Target, a bacterial DUF7662 domain-containing protein: MAKYAPLHEHLKSQIKVEIVMDFGEIEKIIGSKLPPSARKYSAWWAKGEAGQHVQKRAWLDAGYIVENFDIIRQRVTFQRRRS

Starting binder, an antibody Fv: VH: DVQLQESGPSLVKPSQTLSLTCSVTGDSAYNQTPSWIRKFPGNRLEYMGYVKTREQTFYNPSLKSRISITRDTSKNQYYLDLNSVTTEDTATYYCANENFNYWGQGTLVTVSA VL: DIVLTQSPATLSVTPGNSVSLSCRASQSIRIEIHWYQQKSHESPRLLIKYIDFTVSGIPSRFSGSGSGTDFTLSINSVETEDFGMYFCQQDYSQNSTFGGGTKLEIK

Here is the predicted structure of the unmutated complex.
Amino acid sequence: MAKYAPLHEHLKSQIKVEIVMDFGEIEKIIGSKLPPSARKYSAWWAKGEAGQHVQKRAWLDAGYIVENFDIIRQRVTFQRRRS
Amino acid sequence: DVQLQESGPSLVKPSQTLSLTCSVTGDSAYNQTPSWIRKFPGNRLEYMGYVKTREQTFYNPSLKSRISITRDTSKNQYYLDLNSVTTEDTATYYCANENFNYWGQGTLVTVSA
Amino acid sequence: DIVLTQSPATLSVTPGNSVSLSCRASQSIRIEIHWYQQKSHESPRLLIKYIDFTVSGIPSRFSGSGSGTDFTLSINSVETEDFGMYFCQQDYSQNSTFGGGTKLEIK
């Protein structure tokens, strides 16, 4: 999570139920480029993909899931999980 | 769906504290962090602030010395206190959910001697 | 604070014509611009979020565009129920701010 720790802190500080971020803003926050798979494949972001994907801890541990991946607009929608 | 409703006095004297309540109801009411927004005569909107569930707060810097927002999680109520009001605080006060897709009906508060 | 400047302040239009409302930010707010309609005696109504996402239930004649600092709300073929105030809002910063509004009125 070290690379994505700034994204975690950003999302943790938000109060919004829905947060839409473009890829450029995410890269600005983490201070580095997203990997090609993040830009190409919804599976990189998907809430249903289990396992050891350390990037997912950045938003899951902040209480968010990715609800939408928009490759055309280069945006990701984070949605706060319901308890 | 979420419903929000503002309540409190409609008339406050200068130098007093304006106190309003935002009541939140609906399916996800207990998970909401509403914001307070006010609309002045002349149609200017001003974001005022919020309090999170853990007593974390944000206040508009222009109001920071005078504003306090608190909550009662058991009642899903959020309380706005604005101290030392003047006639310039006359406005319609709204609460809205954090995505701003649900707003209360607003309550007009007049500050007048 | 991030200042949002809306222009024009008042826009007179004959129903059936199309209009564009401008919102300019004092610094980049990326995609964090949202548009509201407010009619007399009503609460603000969210129309468009994140530049160009139309909220469910909003007529398709409303659309948004722009990037960075320059944003536009477009209304294709204005209808009589569209008259009222329009506000843009940024929440890129924690201290969210609103534009001064554009009044859309019948010509």
């Amino acid at each position: 999570m070290a690379k994505y720790a700034p994204l975690h802190e950003h999302l943790k500080s938000q109060i919004k139920v829905e947060i839409v971020m473009d890829f450029g803003e995410i890269e600005k926050i983490i201070g580095s480029k997203l990997p090609p798979s993040a830009r190409k494949y919804s599976a990189w972001w998907a809430k249903g993909e289990a396992g050891q994907h350390v990037q997912k801890r950045a938003w899951l541990d902040a209480g968010y899931i990715v609800e939408n991946f928009d490759i055309i607009r280069q945006r990701v929608t984070f949605q706060r999980r319901r308890s | 769906d979420v419903q929000l409703q503002e309540s409190g006095p409609s008339l406050v004297k200068p130098s007093q504290t304006l106190s309003l309540t935002c009541s939140v109801t609906g399916d996800s009411a207990y998970n909401q962090t509403p914001s307070w927004i006010r609309k002045f005569p002349g149609n200017r909107l001003e974001y005022m602030g919020y309090v999170k569930t853990r007593e974390q707060t944000f206040y508009n810097p222009s109001l920071k010395s005078r504003i306090s927002i608190t909550r009662d999680t058991s009642k899903n109520q959020y309380y706005l206190d604005l101290n030392s009001v003047t006639t310039e605080d006359t406005a319609t006060y709204y609460c809205a959910n954090e995505n701003f897709n649900y707003w209360g009906q607003g309550t007009l508060v007049t500050v007048s001697a | 604070d991030i200042v949002l400047t809306q222009s024009p302040a008042t826009l007179s239009v004959t129903p059936g014509n199309s209009v564009s409302l401008s919102c300019r930010a004092s610094q980049s707010i990326r995609i964090e611009i949202h548009w509201y309609q407010q009619k007399s005696h009503e609460s603000p109504r969210l129309l468009i979020k994140y530049i160009d996402f139309t909220v469910s239930g909003i007529p398709s004649r409303f659309s948004g565009s722009g990037s960075g600092t320059d944003f536009t709300l477009s209304i294709n073929s204005v209808e009589t129920e569209d008259f009222g105030m329009y506000f843009c809002q940024q929440d890129y910063s924690q201290n969210s701010t609103f534009g001064g509004g554009t009044k859309l009125e019948i010509k």

The site centred on a target loop (Gln14 to Val17) and the following strand (Glu18 to Asp22), flanked by helical residues including Glu25 and Lys28, and by Arg73, Arg75 and Arg80. Binder residues carry the prefix H: (heavy chain) or L: (light chain) and are numbered sequentially along each chain; unprefixed residues belong to the target. All structures and outcomes described here were computed, not measured.

## Mutant L:R30Y

L:R30Y greatly weakened predicted binding relative to the parent sequence, at this stage the starting design. In CDR-L1, L:Arg30 had formed salt bridges with Asp22 and Glu25 and lain against Gly24. The mutant could not be placed reliably, suggesting that this acidic patch needed a positive partner.

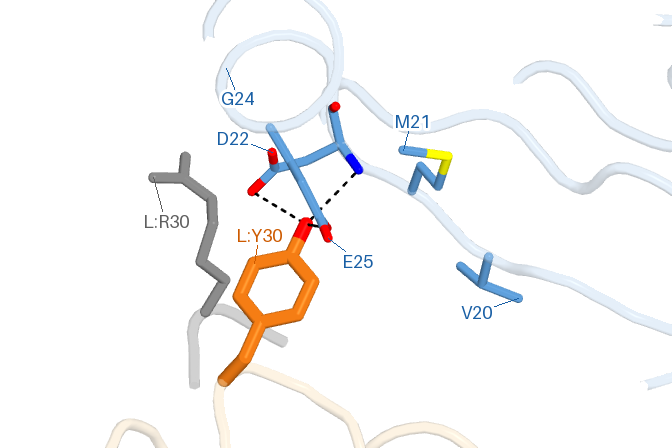
L:R30Y near Asp22, Gly24 and Glu25, with the old side chain in gray, the new in orange and target residues in blue. The close-ups each come from a single predicted structure, whose polar contacts are dashed; the text goes by what most predictions agree on, which may be fewer bonds.

## Mutant L:R30E

Introducing L:R30E sharply lowered predicted binding. No dependable complex emerged, plausibly because glutamate would bring negative charge to the carboxylates of Asp22 and Glu25.

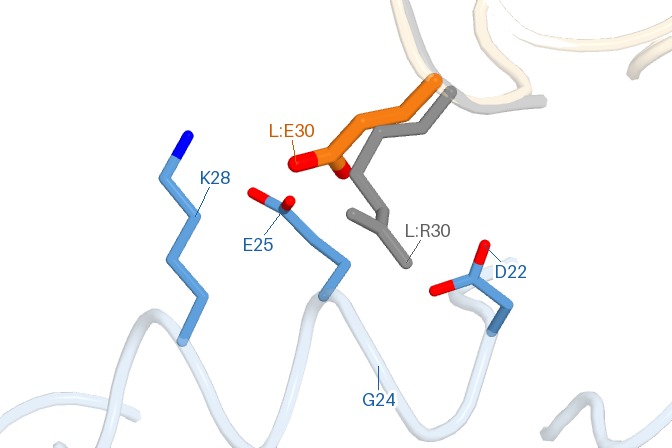
L:R30E overlaid on the parent pose, with Asp22, Gly24, Glu25 and Lys28.

## Mutant L:E32S

L:E32S was an affinity-enhancing change in the model and was carried forward. L:Glu32 of CDR-L1 had only grazed Lys16 and Val20, and serine made no persistent contact. Elsewhere, L:Arg30 settled against Asp22, while L:Tyr92 lost its hydrogen bond to Lys28. Removing a larger, charged side chain that contributed little may have let its neighbours fit better.

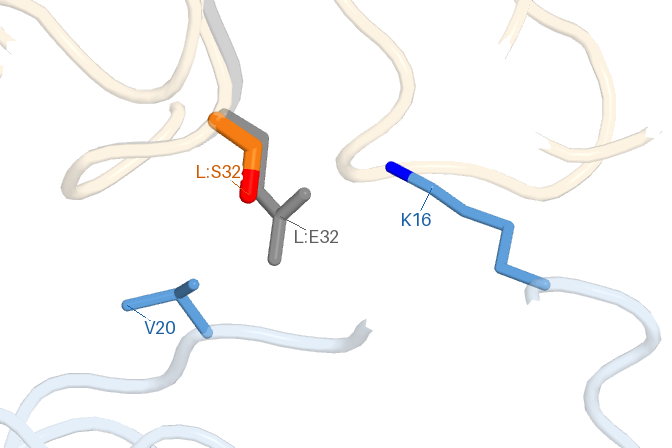
L:E32S with Lys16 and Val20.

## Mutant L:Y92F

With L:Y92F, predicted target engagement was comparable to that of the parent sequence, which was retained. Either ring rested against Glu25 from this CDR-L3 position, so the hydroxyl appeared dispensable.

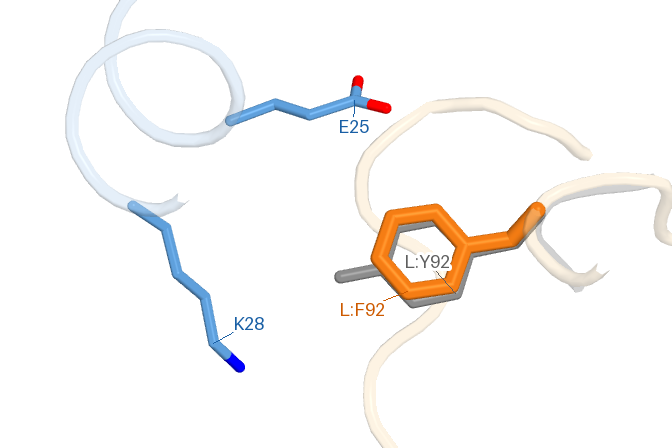
L:Y92F with Glu25 and Lys28.

## Mutant L:Y50K

For L:Y50K, computed affinity worsened greatly. L:Tyr50 of CDR-L2 had lain on Val20 and hydrogen-bonded to Lys16 and the backbones of Glu18 and Val20, while its own backbone bonded to Arg75. The mutant's position was uncertain; lysine probably could not replace the ring and would add positive charge near Lys16 and Arg75.

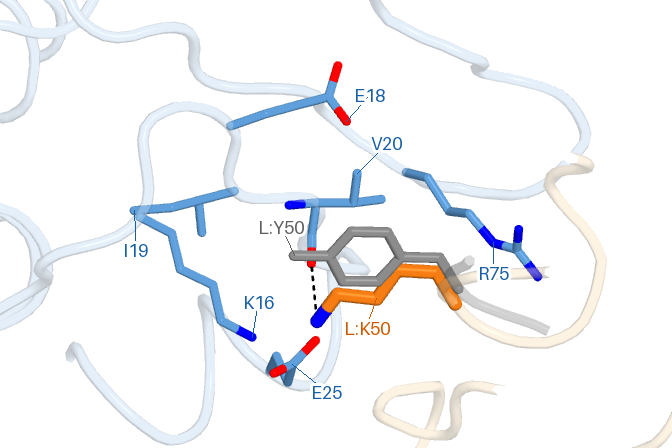
L:Y50K with Lys16, Glu18, Val20 and Arg75.

## Mutant L:R30L+L:K49F

L:R30L+L:K49F severely weakened predicted binding, and no credible arrangement was found. The hydrophobic replacements could not maintain the salt bridges from L:Arg30 to Asp22 or from the framework residue L:Lys49 to Glu18. Either loss could have been responsible.

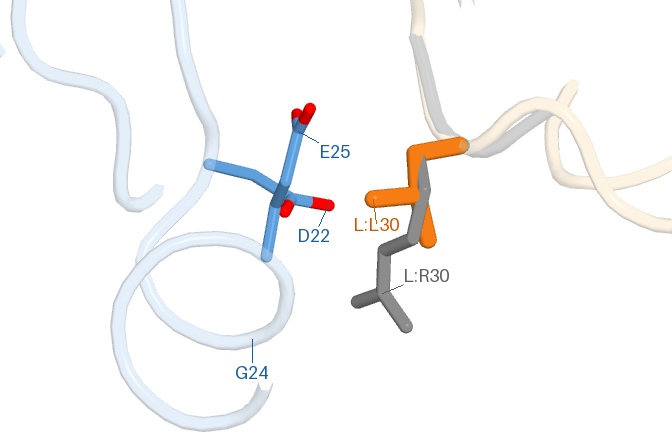
L:R30L overlaid on the parent pose, with Asp22, Gly24 and Glu25.

## Mutant L:D52S

Introducing L:D52S lowered predicted binding steeply. L:Asp52 of CDR-L2 had paired with Arg73 and Arg75, and the mutant had no well-defined binding mode. Serine is small and polar but neutral, so the charge was probably what mattered.

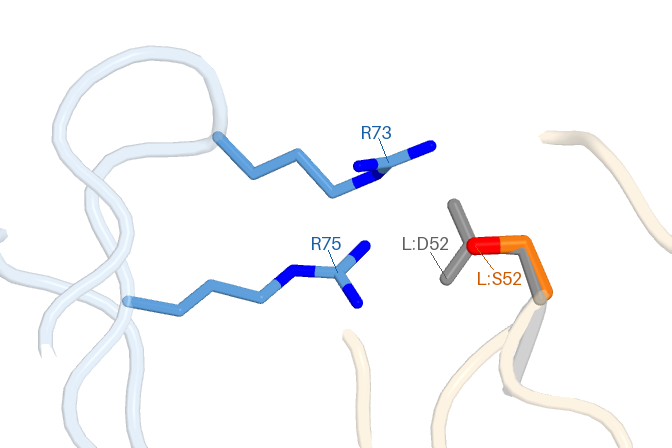
L:D52S overlaid on the parent pose, with Arg73 and Arg75.

## Mutant H:E98R

H:E98R was modelled as an affinity-reducing change. In CDR-H3, H:Glu98 had contacted Ile15, Lys16 and Val17 and formed a salt bridge with Arg80. Arginine still touched Ile15 and Lys16 and gained a hydrogen bond to the Ile15 backbone, but its positive charge near Arg80 likely outweighed this.

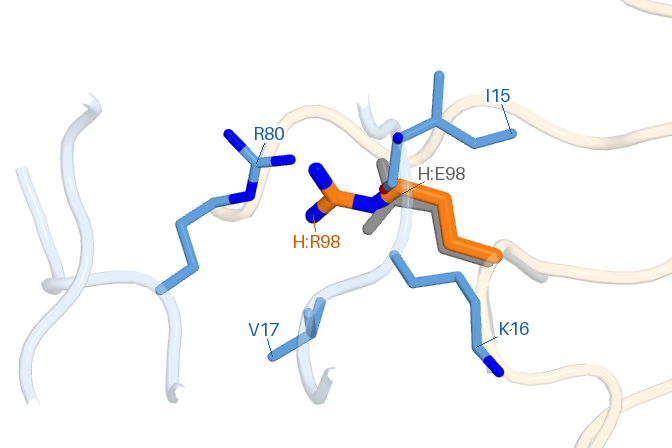
H:E98R with Ile15, Lys16, Val17 and Arg80.

## Mutant H:N99L+L:Y50F

Predicted engagement was greatly reduced by H:N99L+L:Y50F. H:Asn99 of CDR-H3 had hydrogen-bonded to the backbones of Val17 and Glu18, whereas leucine merely leaned on these residues. L:Phe50 kept the Val20 contact and the backbone bond to Arg75, but lost the bonds to Lys16, Glu18 and Val20. Heavy-chain contacts around Ile15 also rearranged. Leaving the target's backbone without polar partners was a likely cause, although the changes were not tested separately.

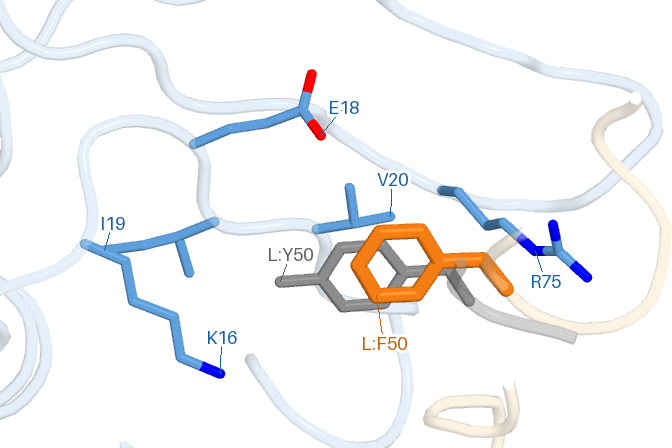
L:Y50F with Lys16, Glu18, Val20 and Arg75.

## Mutant H:E98P

For H:E98P, computed affinity improved, and the mutant became the parent sequence. Proline stayed against Ile15 and Lys16 but gave up the Val17 contact and the Arg80 salt bridge. These contacts did not explain the gain; proline may have stiffened CDR-H3 in a suitable shape, without the repulsion expected of arginine.

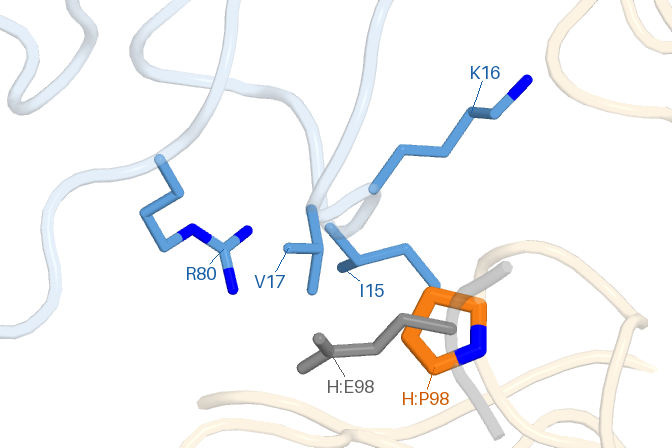
H:E98P with Ile15, Lys16, Val17 and Arg80.

## Mutant L:R30Q+L:Y50D

L:R30Q+L:Y50D weakened predicted binding by a wide margin, leaving the complex poorly defined. Glutamine lacked the charge that had paired L:Arg30 with Asp22, and aspartate lacked the ring and reach of L:Tyr50 at Val20 and Lys16. Their individual effects could not be resolved.

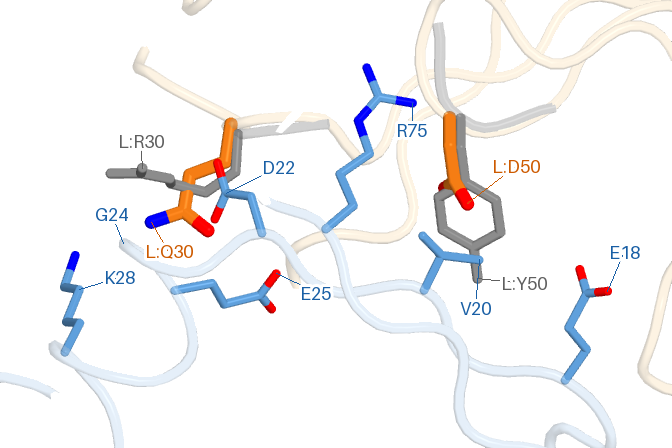
L:R30Q+L:Y50D overlaid on the parent pose, with Glu18, Val20, Asp22, Glu25 and Arg75.

## Mutant L:D91Y

Introducing L:D91Y lowered predicted binding. L:Asp91 of CDR-L3 had formed a salt bridge with Lys16. Tyrosine lay against that lysine and hydrogen-bonded to it through its own backbone, apparently a poorer substitute for charge pairing.

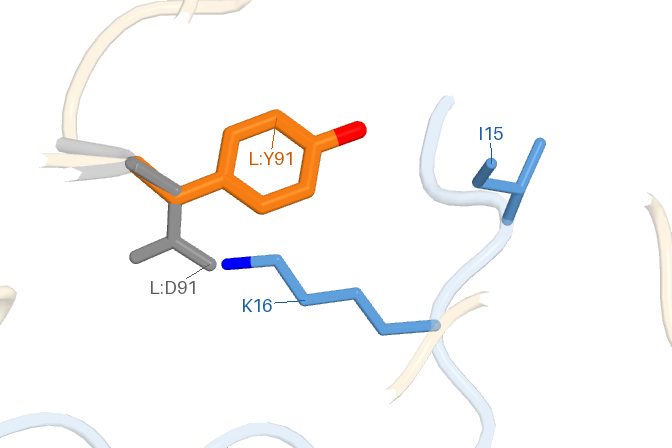
L:D91Y with Ile15 and Lys16.

## Mutant H:Y30V+L:K49S

H:Y30V+L:K49S was strongly affinity-reducing in the model, with no trustworthy placement on the target. H:Tyr30 of CDR-H1 had rested on Arg82, and L:Lys49 had paired with Glu18. Valine offered less surface and serine no charge. Both mutants lacking L:Lys49 fared poorly, but each carried another change, so its importance remained an inference.

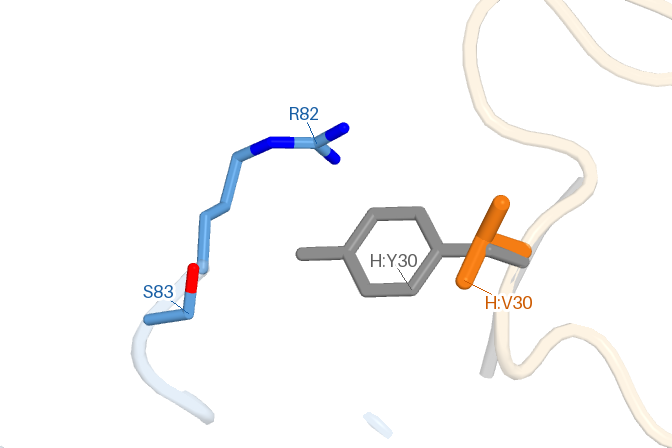
H:Y30V overlaid on the parent pose, with Arg82 and Ser83.

## Mutant H:Q56N+H:N99D

H:Q56N+H:N99D improved predicted engagement, and both changes were kept. At H:56 in CDR-H2, the shorter amide shifted a hydrogen bond from the backbone of Lys12 to that of Ser13. H:Asp99 preserved the bonds to the Val17 and Glu18 backbones and nestled against Val17 instead of Lys16. Meanwhile, L:Tyr50 regained a bond to the Glu18 backbone, and H:Pro98 lost contact with Lys16. A carboxylate may accept backbone hydrogen bonds better than an amide, but neither change could be credited alone.

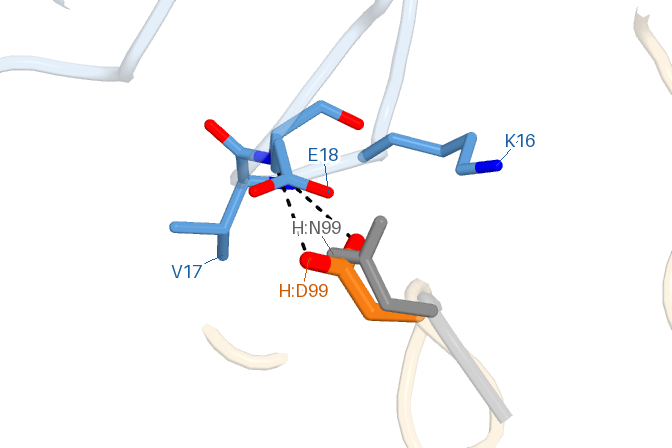
H:N99D with Lys16, Val17 and Glu18.

## Mutant H:P98D+L:I31F

For H:P98D+L:I31F, computed affinity fell drastically, and no convincing complex was obtained. H:Pro98 had touched Ile15, while L:Ile31 of CDR-L1 had fitted against Val20, Met21, Asp22 and Arg75. Aspartate may have loosened CDR-H3, or phenylalanine may have been too bulky for its niche.

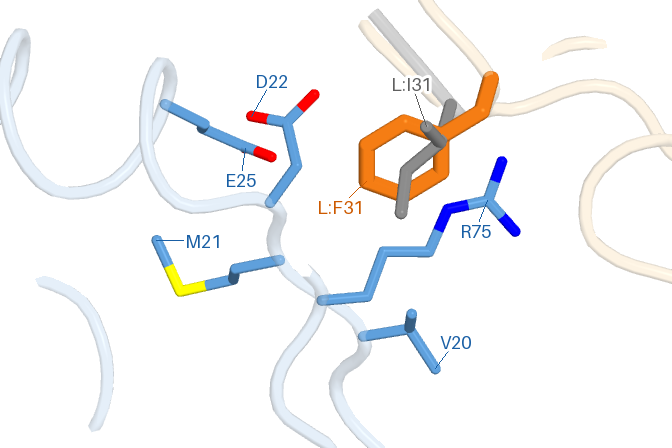
L:I31F with Val20, Met21, Asp22, Glu25 and Arg75.

## The resulting design and the target's preferences

The best design combined L:E32S with H:Q56N+H:E98P+H:N99D. It had a confidently modelled interface and was predicted to bind far better than the starting design.

Final sequence: VH: DVQLQESGPSLVKPSQTLSLTCSVTGDSAYNQTPSWIRKFPGNRLEYMGYVKTRENTFYNPSLKSRISITRDTSKNQYYLDLNSVTTEDTATYYCANPDFNYWGQGTLVTVSA VL: DIVLTQSPATLSVTPGNSVSLSCRASQSIRISIHWYQQKSHESPRLLIKYIDFTVSGIPSRFSGSGSGTDFTLSINSVETEDFGMYFCQQDYSQNSTFGGGTKLEIK

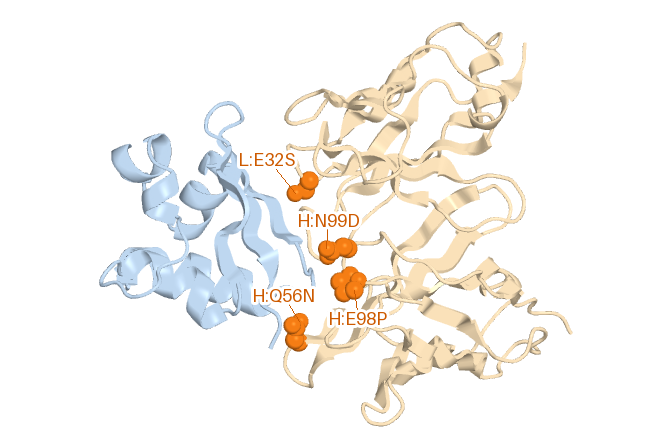
The final complex, with the target in pale blue, the binder in pale orange and side chains differing from the start as orange spheres.

The predictions favoured complementary charges on the light chain: arginine at L:30 for Asp22, and aspartates at L:52 for Arg73 and Arg75 and at L:91 for Lys16. Less certainly, they favoured lysine at L:49 for Glu18. Along the target's loop and strand, they favoured side chains able to bond to the backbone, namely tyrosine at L:50 and aspartate at H:99, the latter together with asparagine at H:56. Close nonpolar contact came from L:Ile31 near Val20 and from H:Thr33, H:Tyr50 and H:Pro98 around Ile15. Serine was preferred to glutamate at L:32, and either tyrosine or phenylalanine served at L:92.

The changes to avoid, according to the predictions, were neutralising or reversing the light-chain charges that paired with the target, replacing L:Tyr50, placing arginine at H:98 beside Arg80, and trading backbone hydrogen bonds for hydrophobic contact. Not every salt bridge needed preserving, however, as proline at H:98 was favoured over the glutamate that had paired with Arg80.